The starting design is a nanobody (VHH) against a gamma-glutamylcyclotransferase family protein from Oscillospiraceae. All structures and binding effects described here come from computer modelling, not from experiment.

Target sequence: MYVFVYGSLMRGYWNHPLLDNEKYAGAATVKGYGLYNVASYPGVVRREGVGVRGELYDVCERTLSVLDQLEDEGDMYIRRAVTAETDEGEAEAFIYVWNGSVREDDYVPLEKLPWKPLKERLERRGLR

Starting nanobody: DVQLQASGGGSVQAGGSLRLSCVASQNILSFSVFGWYRQVPGSQRERVALIVKTVTLYAGSVEGRFTISRDNAKNSIYLQMNNLKPEDSAVYYCRAFGRGDYWGQGTQVTVSS

Predicted starting complex, target first:
């Protein structure tokens, strides 16, 4: 099953080790969501006319359960089904949608994605 | 900086058991993910077990034989290894990540037939 990741789970970021044994399925874009710096880590919420760039991973059910625990699924984030766009076509995937408020000042437009942590907000490598 | 100290390795006959311990220098509640990895000389480290809150993930070769657990009061992570096989012989490392990325020093496990 595919999971679309857009923050700390991406290659080179501090939570990526959770995906070490999972298959990378390429770069992707998800439309209809906007990315926000909700803390030292990002979150996405529904936003028409924009998109999010990230990475696809083919994960087993056990790894999906680990990701749900990491993302505090059902509270901090809600796992939703989405269509991700890749160079080889569309794929059905899960995304973790932020379940809190956002501020417009924290919005990161598509042209500045994939996500990068802001230096002034990153206190330590490994913040979520 | 966080330091992790792994211990509990040793020599054991096939079919035996060992319990590895990993003690953190700081409160482990500040980390999201704990794991045990192992390495045979000449190979890359391989993931053996992970724990995130209450959810565990095991390598297929150890599932049903190994159990990862945590004790927050003792700042410790454990790996109970039962029904050990010669192919389980390796240096075992504990790891904490999610907030930072830290490795313990290895502890040798040797399983003789």
């Amino acid at each position: 099953m595919y999971v679309f990741v857009y923050g700390s789970l991406m290659r080179g970021y501090w939570n990526h080790p959770l995906l070490d044994n999972e298959k990378y399925a390429g770069a992707a874009t998800v439309k209809g969501y906007g990315l926000y710096n909700v803390a030292s880590y990002p979150g996405v919420v529904r936003r028409e006319g924009v998109g999010v760039r990230g990475e696809l991973y083919d994960v087993c059910e056990r790894t999906l359960s680990v990701l749900d625990q990491l993302e505090d699924e059902g509270d901090m984030y809600i796992r939703r089904a989405v269509t991700a766009e890749t160079d080889e076509g569309e794929a059905e995937a899960f995304i973790y949608v932020w379940n809190g408020s956002v501020r417009e000042d924290d919005y990161v437009p598509l042209e500045k994605l994939p996500w990068k942590p802001l230096k002034e907000r990153l206190e330590r490598r490994g913040l979520r | 900086d966080v330091q992790l100290q792994a211990s509990g390795g040793g020599s054991v006959q096939a079919g035996g058991s060992l319990r590895l311990s990993c003690v953190a220098s700081q409160n482990i509640l500040s980390f999201s993910v704990f794991g045990w990895y192992r390495q045979v000389p000449g190979s890359q480290r391989e993931r053996v077990a992970l724990i995130v809150k209450t959810v565990t993930l095991y390598a297929g070769s150890v599932e049903g034989r190994f159990t990862i657990s945590r004790d927050n009061a003792k700042n410790s992570i454990y790996l109970q290894m039962n029904n050990l096989k010669p192919e389980d012989s390796a240096v075992y490392y504990c790891r904490a990540f999610g907030r930072g990325d830290y490795w313990g020093q290895g502890t040798q496990v040797t399983v003789s037939s």

Residues are numbered sequentially along each chain, not by an antibody scheme. The binder's CDR2 lies along a target helix: V52 meets target V66, Q69 and L70, V55 meets V66 and Q69, and L57 meets V66. Binder K53 rests against target Q69 and forms a salt bridge with D72. On a neighbouring helical stretch, target L18 is covered by binder V33 (CDR1) and L50 (CDR2), and target P17 by F97 (CDR3). The backbone of binder G98 hydrogen-bonds to target W14.

## Position 56

The mutation is T to L at position 56 in CDR2, where threonine grazes target R62. Judged against the starting design, the variant's predicted hold is looser. It has no reliable pose. Threonine's compact, beta-branched shape may support this stretch of CDR2 better than leucine does.

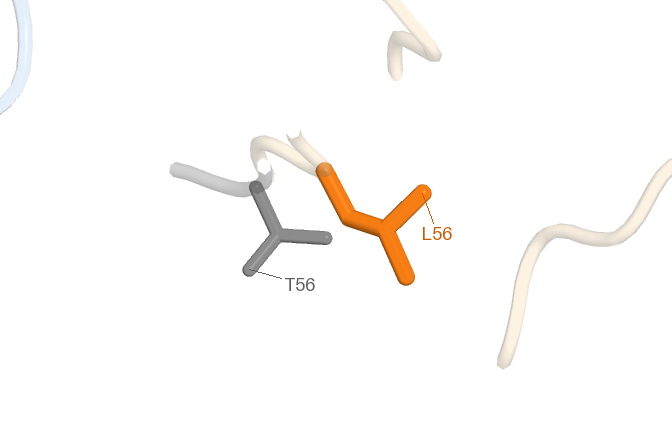
T to L at position 56, with no target residue near enough to draw, in the close-up colours of gray for the old side chain, orange for the new and blue for the target. Here and below, any dashes link polar atoms that lie close in one sampled model; a bond that most other predictions lack is treated as absent in the text.

## Positions 52, 55 and 57

This variant combines V to N at position 52, V to H at 55 and L to W at 57. All three original residues touch target V66. Predicted affinity sinks far below the starting design's, and the model cannot place the binder with confidence. Added polarity or bulk may spoil the nonpolar contact, but the three effects cannot be separated.

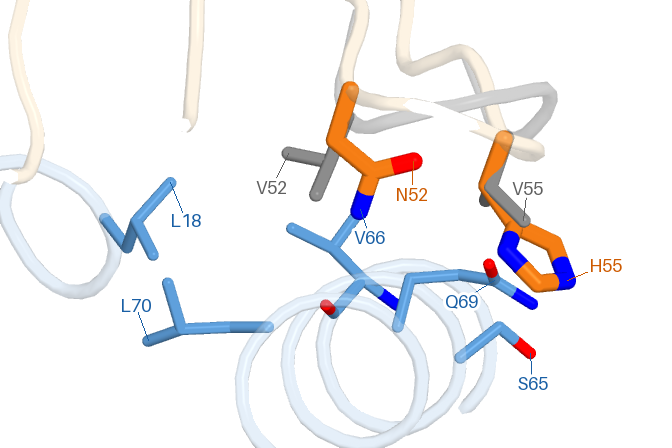
V to N at 52 and V to H at 55, laid onto the earlier pose, beside target L18, S65, V66, Q69 and L70.

## Positions 52, 98 and 102

The mutations are V to E at position 52, G to R at 98 and Y to P at 102. V52 sits against the target helix, G98 bonds to target W14, and Y102 makes no lasting contact. The target is predicted to be engaged far worse, and no dependable pose emerges. A charge beside target V66 and L70 is a plausible cost, though either CDR3 change could also distort that loop.

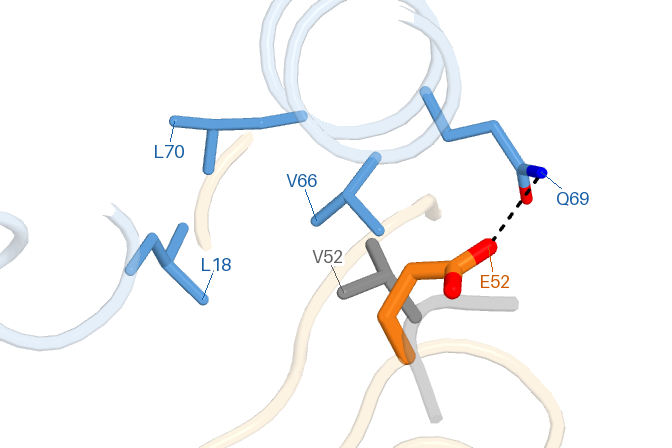
V to E at 52, with target L18, V66, Q69 and L70.

## Position 50

L to Q at position 50 replaces a leucine that lies against target L18. Benchmarked against the starting design, the variant ranks lower for predicted binding. Its placement is uncertain. Glutamine is similar in size, so its polar amide is probably a poor partner for the target leucine.

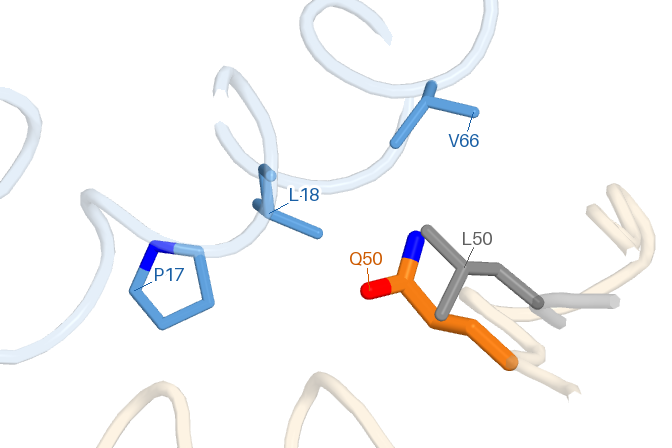
L to Q at 50, with target P17, L18 and V66.

## Positions 53, 57 and 100

Here the binder takes K to H at position 53, L to N at 57 and G to Y at 100. K53 pairs with target D72, L57 touches target V66, and G100 has no regular partner. This form is predicted to grip less tightly, and its pose is unresolved. Losing a positive charge or a nonpolar contact could account for this, as could the new CDR3 ring.

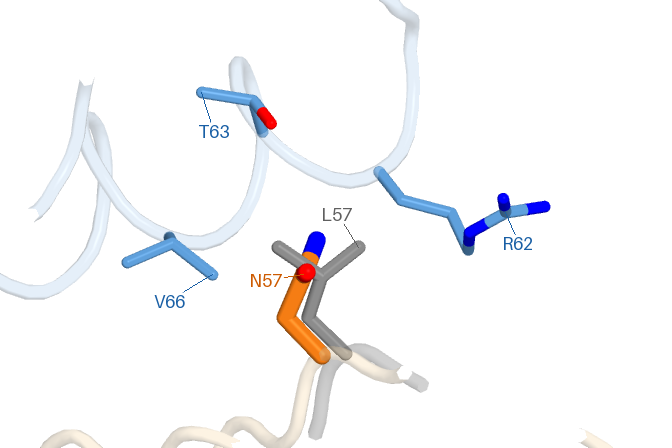
L to N at 57, with target R62, T63 and V66.

## Position 55

V to H at position 55 now comes alone, replacing the valine against target V66 and Q69. It renders the binder neither more nor less potent in the prediction. Histidine keeps both contacts and adds target S65, so the site seems open enough for a ring. The earlier triple variant containing it probably suffered from its changes at 52 or 57.

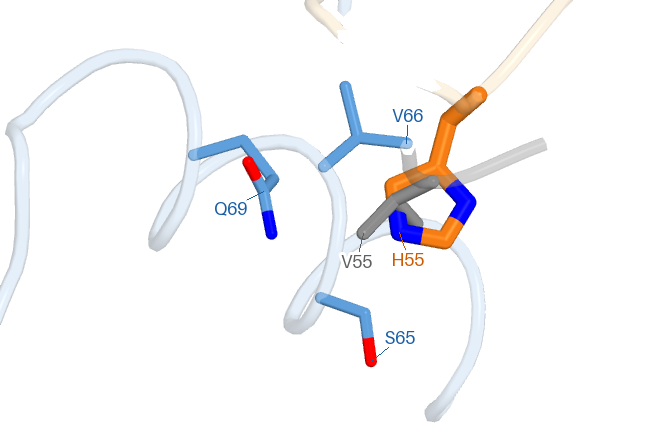
V to H at 55, with target S65, V66 and Q69.

## Position 55 again

V to A at position 55 shortens the same valine beside target V66 and Q69. The modelled hold is firmer, and this becomes the best design so far. Alanine still reaches both residues. A lone methyl may let the CDR2 turn settle more comfortably, though the contacts themselves do not explain the gain.

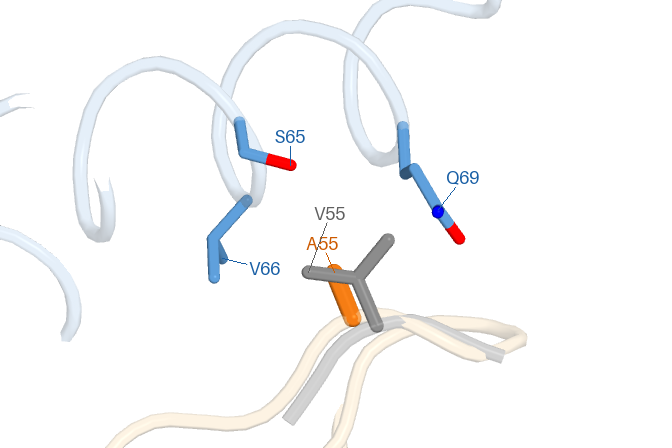
V to A at 55, with target S65, V66 and Q69.

## Position 95

R to G at position 95 removes a CDR3 side chain that leans on target P17 in the best design so far. Expected affinity drops. Glycine makes no lasting contact, and binder F97 also loses target P17 and L18. The arginine probably both covers the proline and helps position F97.

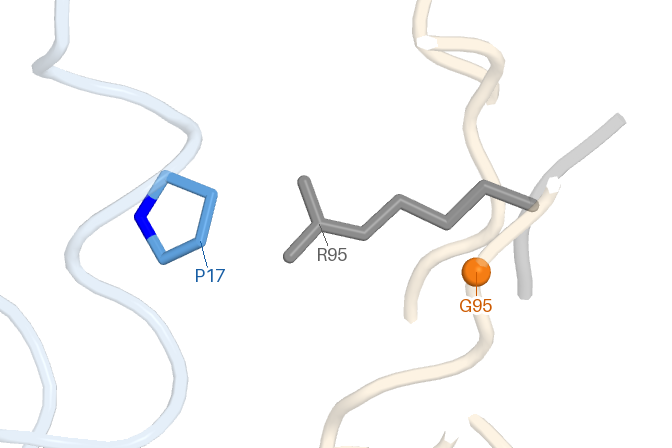
R to G at 95, with target P17.

## Positions 50, 52 and 98

The variant carries L to F at position 50, V to I at 52 and G to A at 98. The originals contact target L18, the V66 helix and W14, respectively. Modelled engagement is worse than with the best design so far, and no pose is trustworthy. Every mutation adds bulk, so crowding is plausible, but none can be singled out.

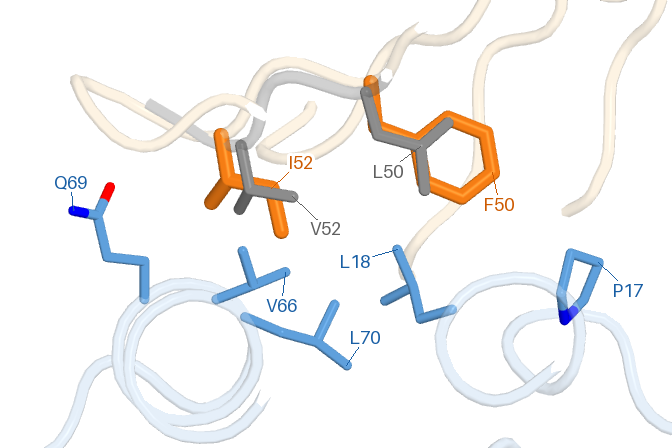
L to F at 50 and V to I at 52, with target P17, L18, V66, Q69 and L70.

## Alanine 55

A to P at position 55 replaces the alanine touching target V66 and Q69. Against the best design so far, the variant ranks far lower for predicted binding. The model finds no settled placement. Since alanine, valine and histidine all fit, proline's constrained backbone and missing amide hydrogen probably disrupt the turn.

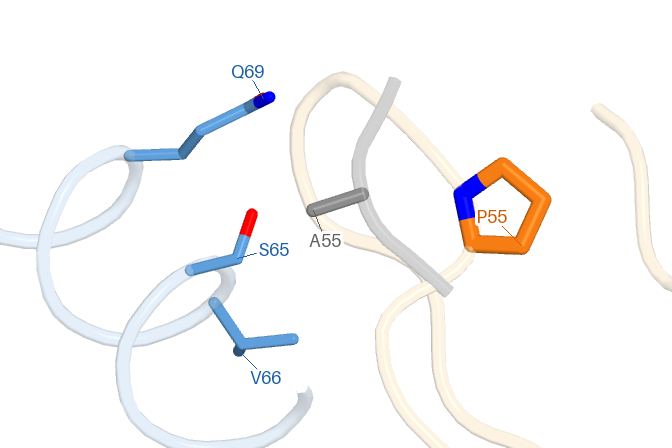
A to P at 55, laid onto the earlier pose, with target S65, V66 and Q69.

## Position 97

F to L at position 97 exchanges the CDR3 ring that covers target P17 and L18. This form is predicted to grip about as tightly, and F97 stays. Leucine keeps P17 but loses L18, suggesting that a branched nonpolar group can do most of the ring's job.

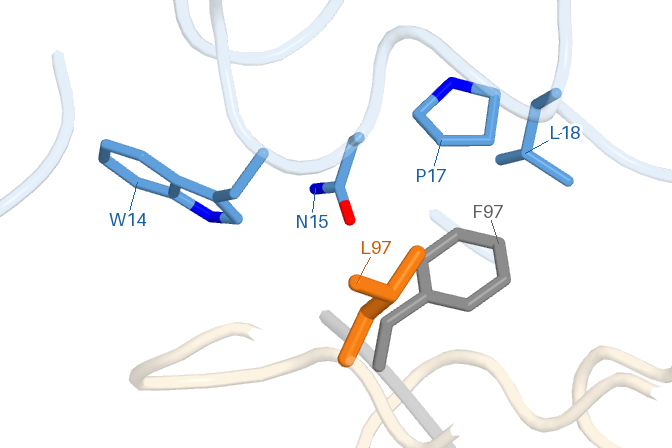
F to L at 97, with target W14, N15, P17 and L18.

## Position 57

L to F at position 57 enlarges a residue now nestled against target R62, T63 and V66. The mutation renders the binder far less potent by prediction, with no credible pose. A rigid ring probably cannot fit where leucine does, which may also bear on the earlier tryptophan.

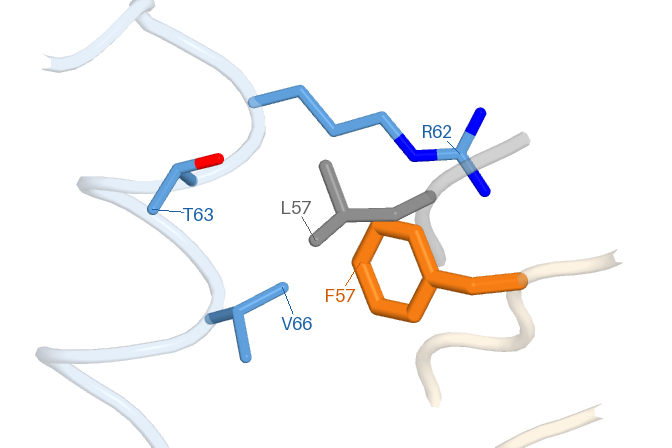
L to F at 57, with target R62, T63 and V66.

## Position 50 again

L to V at position 50 shortens the side chain facing target L18. The computed hold is neither firmer nor looser, so L50 stays. Valine preserves the contact. Taken with the glutamine result, this suggests that nonpolar character matters more here than exact length.

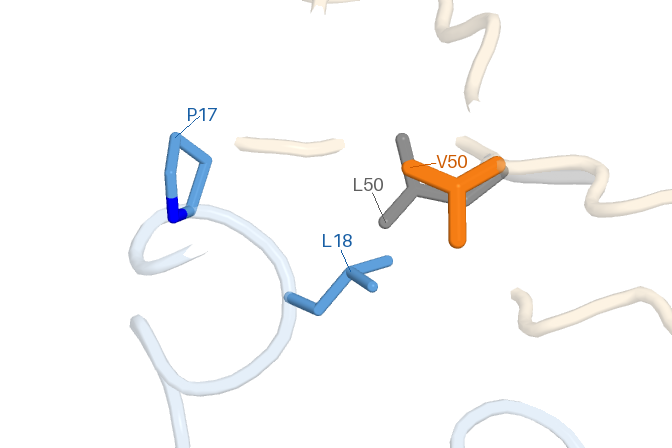
L to V at 50, with target P17 and L18.

## Position 33

V to A at position 33 trims the CDR1 residue against target L18. Predicted affinity rises above the best design so far, and the mutation is carried forward. Alanine only brushes L18, while binder S32 gains a hydrogen bond to target N15 and G98 loses its bond to W14. The smaller residue may let CDR1 shift toward the target.

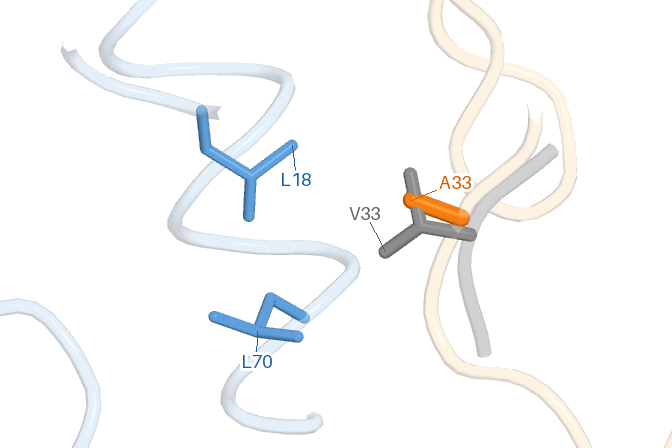
V to A at 33, with target L18 and L70.

## Position 56 again

T to V at position 56 replaces a threonine in glancing contact with target R62 and V66. The target is predicted to be engaged about as well, and T56 stays. Valine has no persistent contact. It shares threonine's beta branch, which leucine lacks, so shape seems to matter more than the hydroxyl.

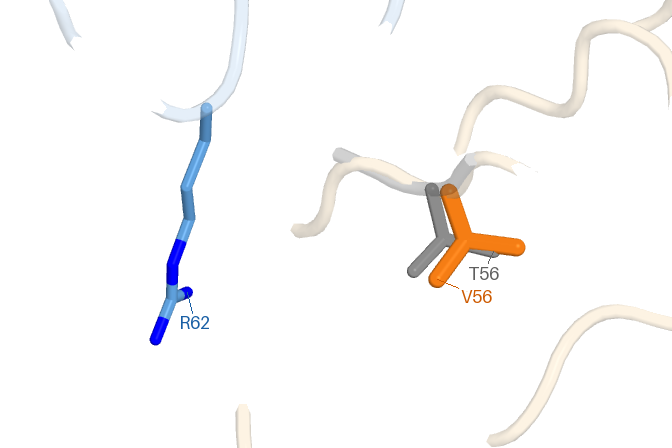
T to V at 56, with target R62.

## Position 97 again

F to M at position 97 replaces the ring over target P17 and L18. The variant ranks below the best design so far for computed binding. Methionine keeps only P17, but so did leucine, so contacts alone do not explain the drop. Its flexibility, or the alanine now at 33, may make the difference.

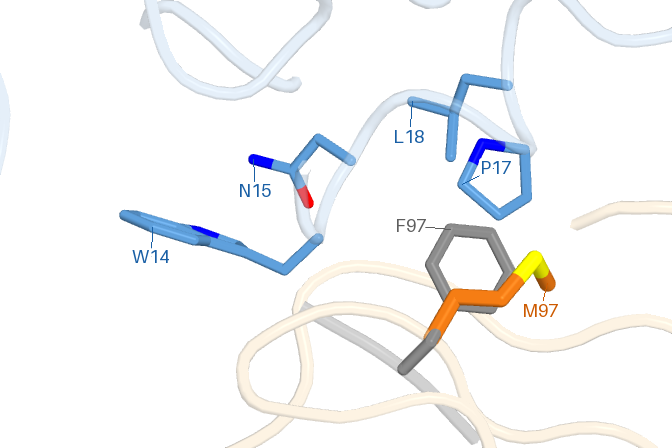
F to M at 97, with target W14, N15, P17 and L18.

## Positions 30, 34 and 99

The mutations are S to R at position 30 and F to L at 34 in CDR1, and R to S at 99 in CDR3. None of the originals contacts the target consistently. This form is predicted to grip more tightly, and all three are carried forward. S99 hydrogen-bonds to the backbone of target R125, R30 skims target L127, and L34 has no target partner. The new bond may help, as may removing a positive charge near R125, but no mutation is tested alone.

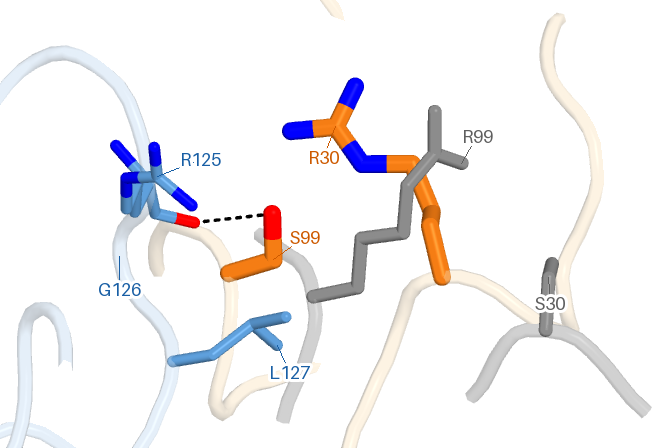
S to R at 30 and R to S at 99, with target R125, G126 and L127.

## Positions 54, 97 and 100

This variant has T to Y at position 54, F to Y at 97 and G to T at 100. T54 makes backbone and side-chain hydrogen bonds to target Q69, F97 covers target P17 and L18, and G100 has no stable partner. The set renders the binder far less potent in the model, and its pose cannot be trusted. Disturbed bonds to Q69, a hydroxyl on the nonpolar patch or a stiffer CDR3 could each contribute.

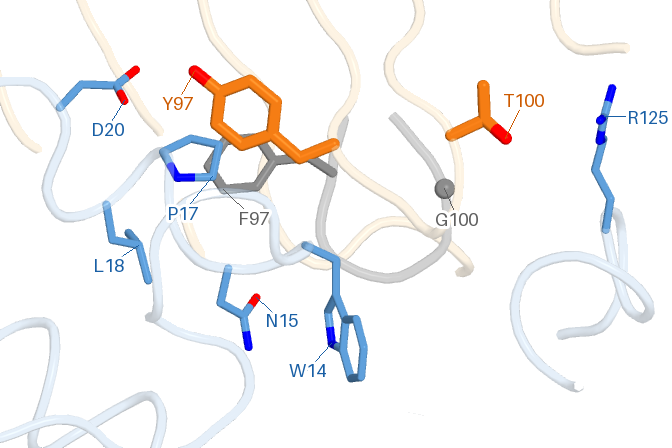
F to Y at 97 and G to T at 100, with target W14, N15, P17, L18, D20 and R125.

## The resulting design

The best design overall carries R30, A33, L34, A55 and S99. Its predicted binding is far better than the starting design's, and its interface is modelled with confidence.

Final sequence: DVQLQASGGGSVQAGGSLRLSCVASQNILRFSALGWYRQVPGSQRERVALIVKTATLYAGSVEGRFTISRDNAKNSIYLQMNNLKPEDSAVYYCRAFGSGDYWGQGTQVTVSS

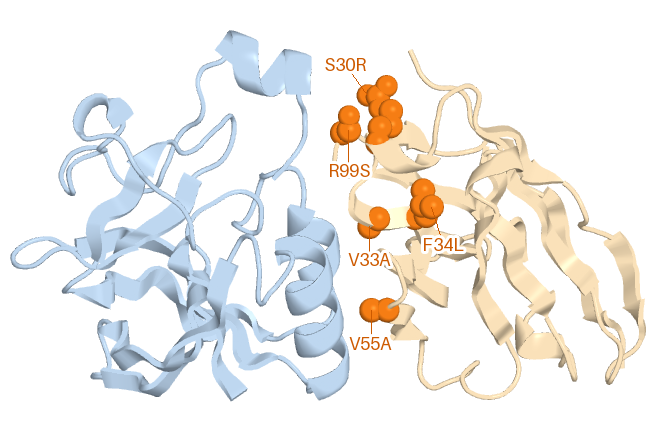
The final complex, with the target pale blue, the binder pale orange and the side chains that differ from the start as orange spheres.

## What the target wants

The predictions favor close-fitting nonpolar cover for two target patches. At P17 and L18, that means leucine or valine at binder position 50 and phenylalanine at 97, supported by R95, with leucine a tolerated substitute at 97 when tried alongside V33. Along the V66 helix, it means V52 and L57. Alanine is preferred to valine at 33 and 55, and a small beta-branched residue suits 56.

Polar contacts surround this core in the final model. Binder S32 bonds to target N15, K53 and T54 to Q69, and S99 to the R125 backbone. From the framework, binder R47 bonds to the backbone of target P17 and touches N21, while E63 forms a salt bridge with target R62.

The predictions disfavor glutamine at 50, proline at 55, leucine at 56, phenylalanine at 57, glycine at 95 and methionine at 97. Polar or charged residues at 52 also look risky, although they appear only alongside other mutations.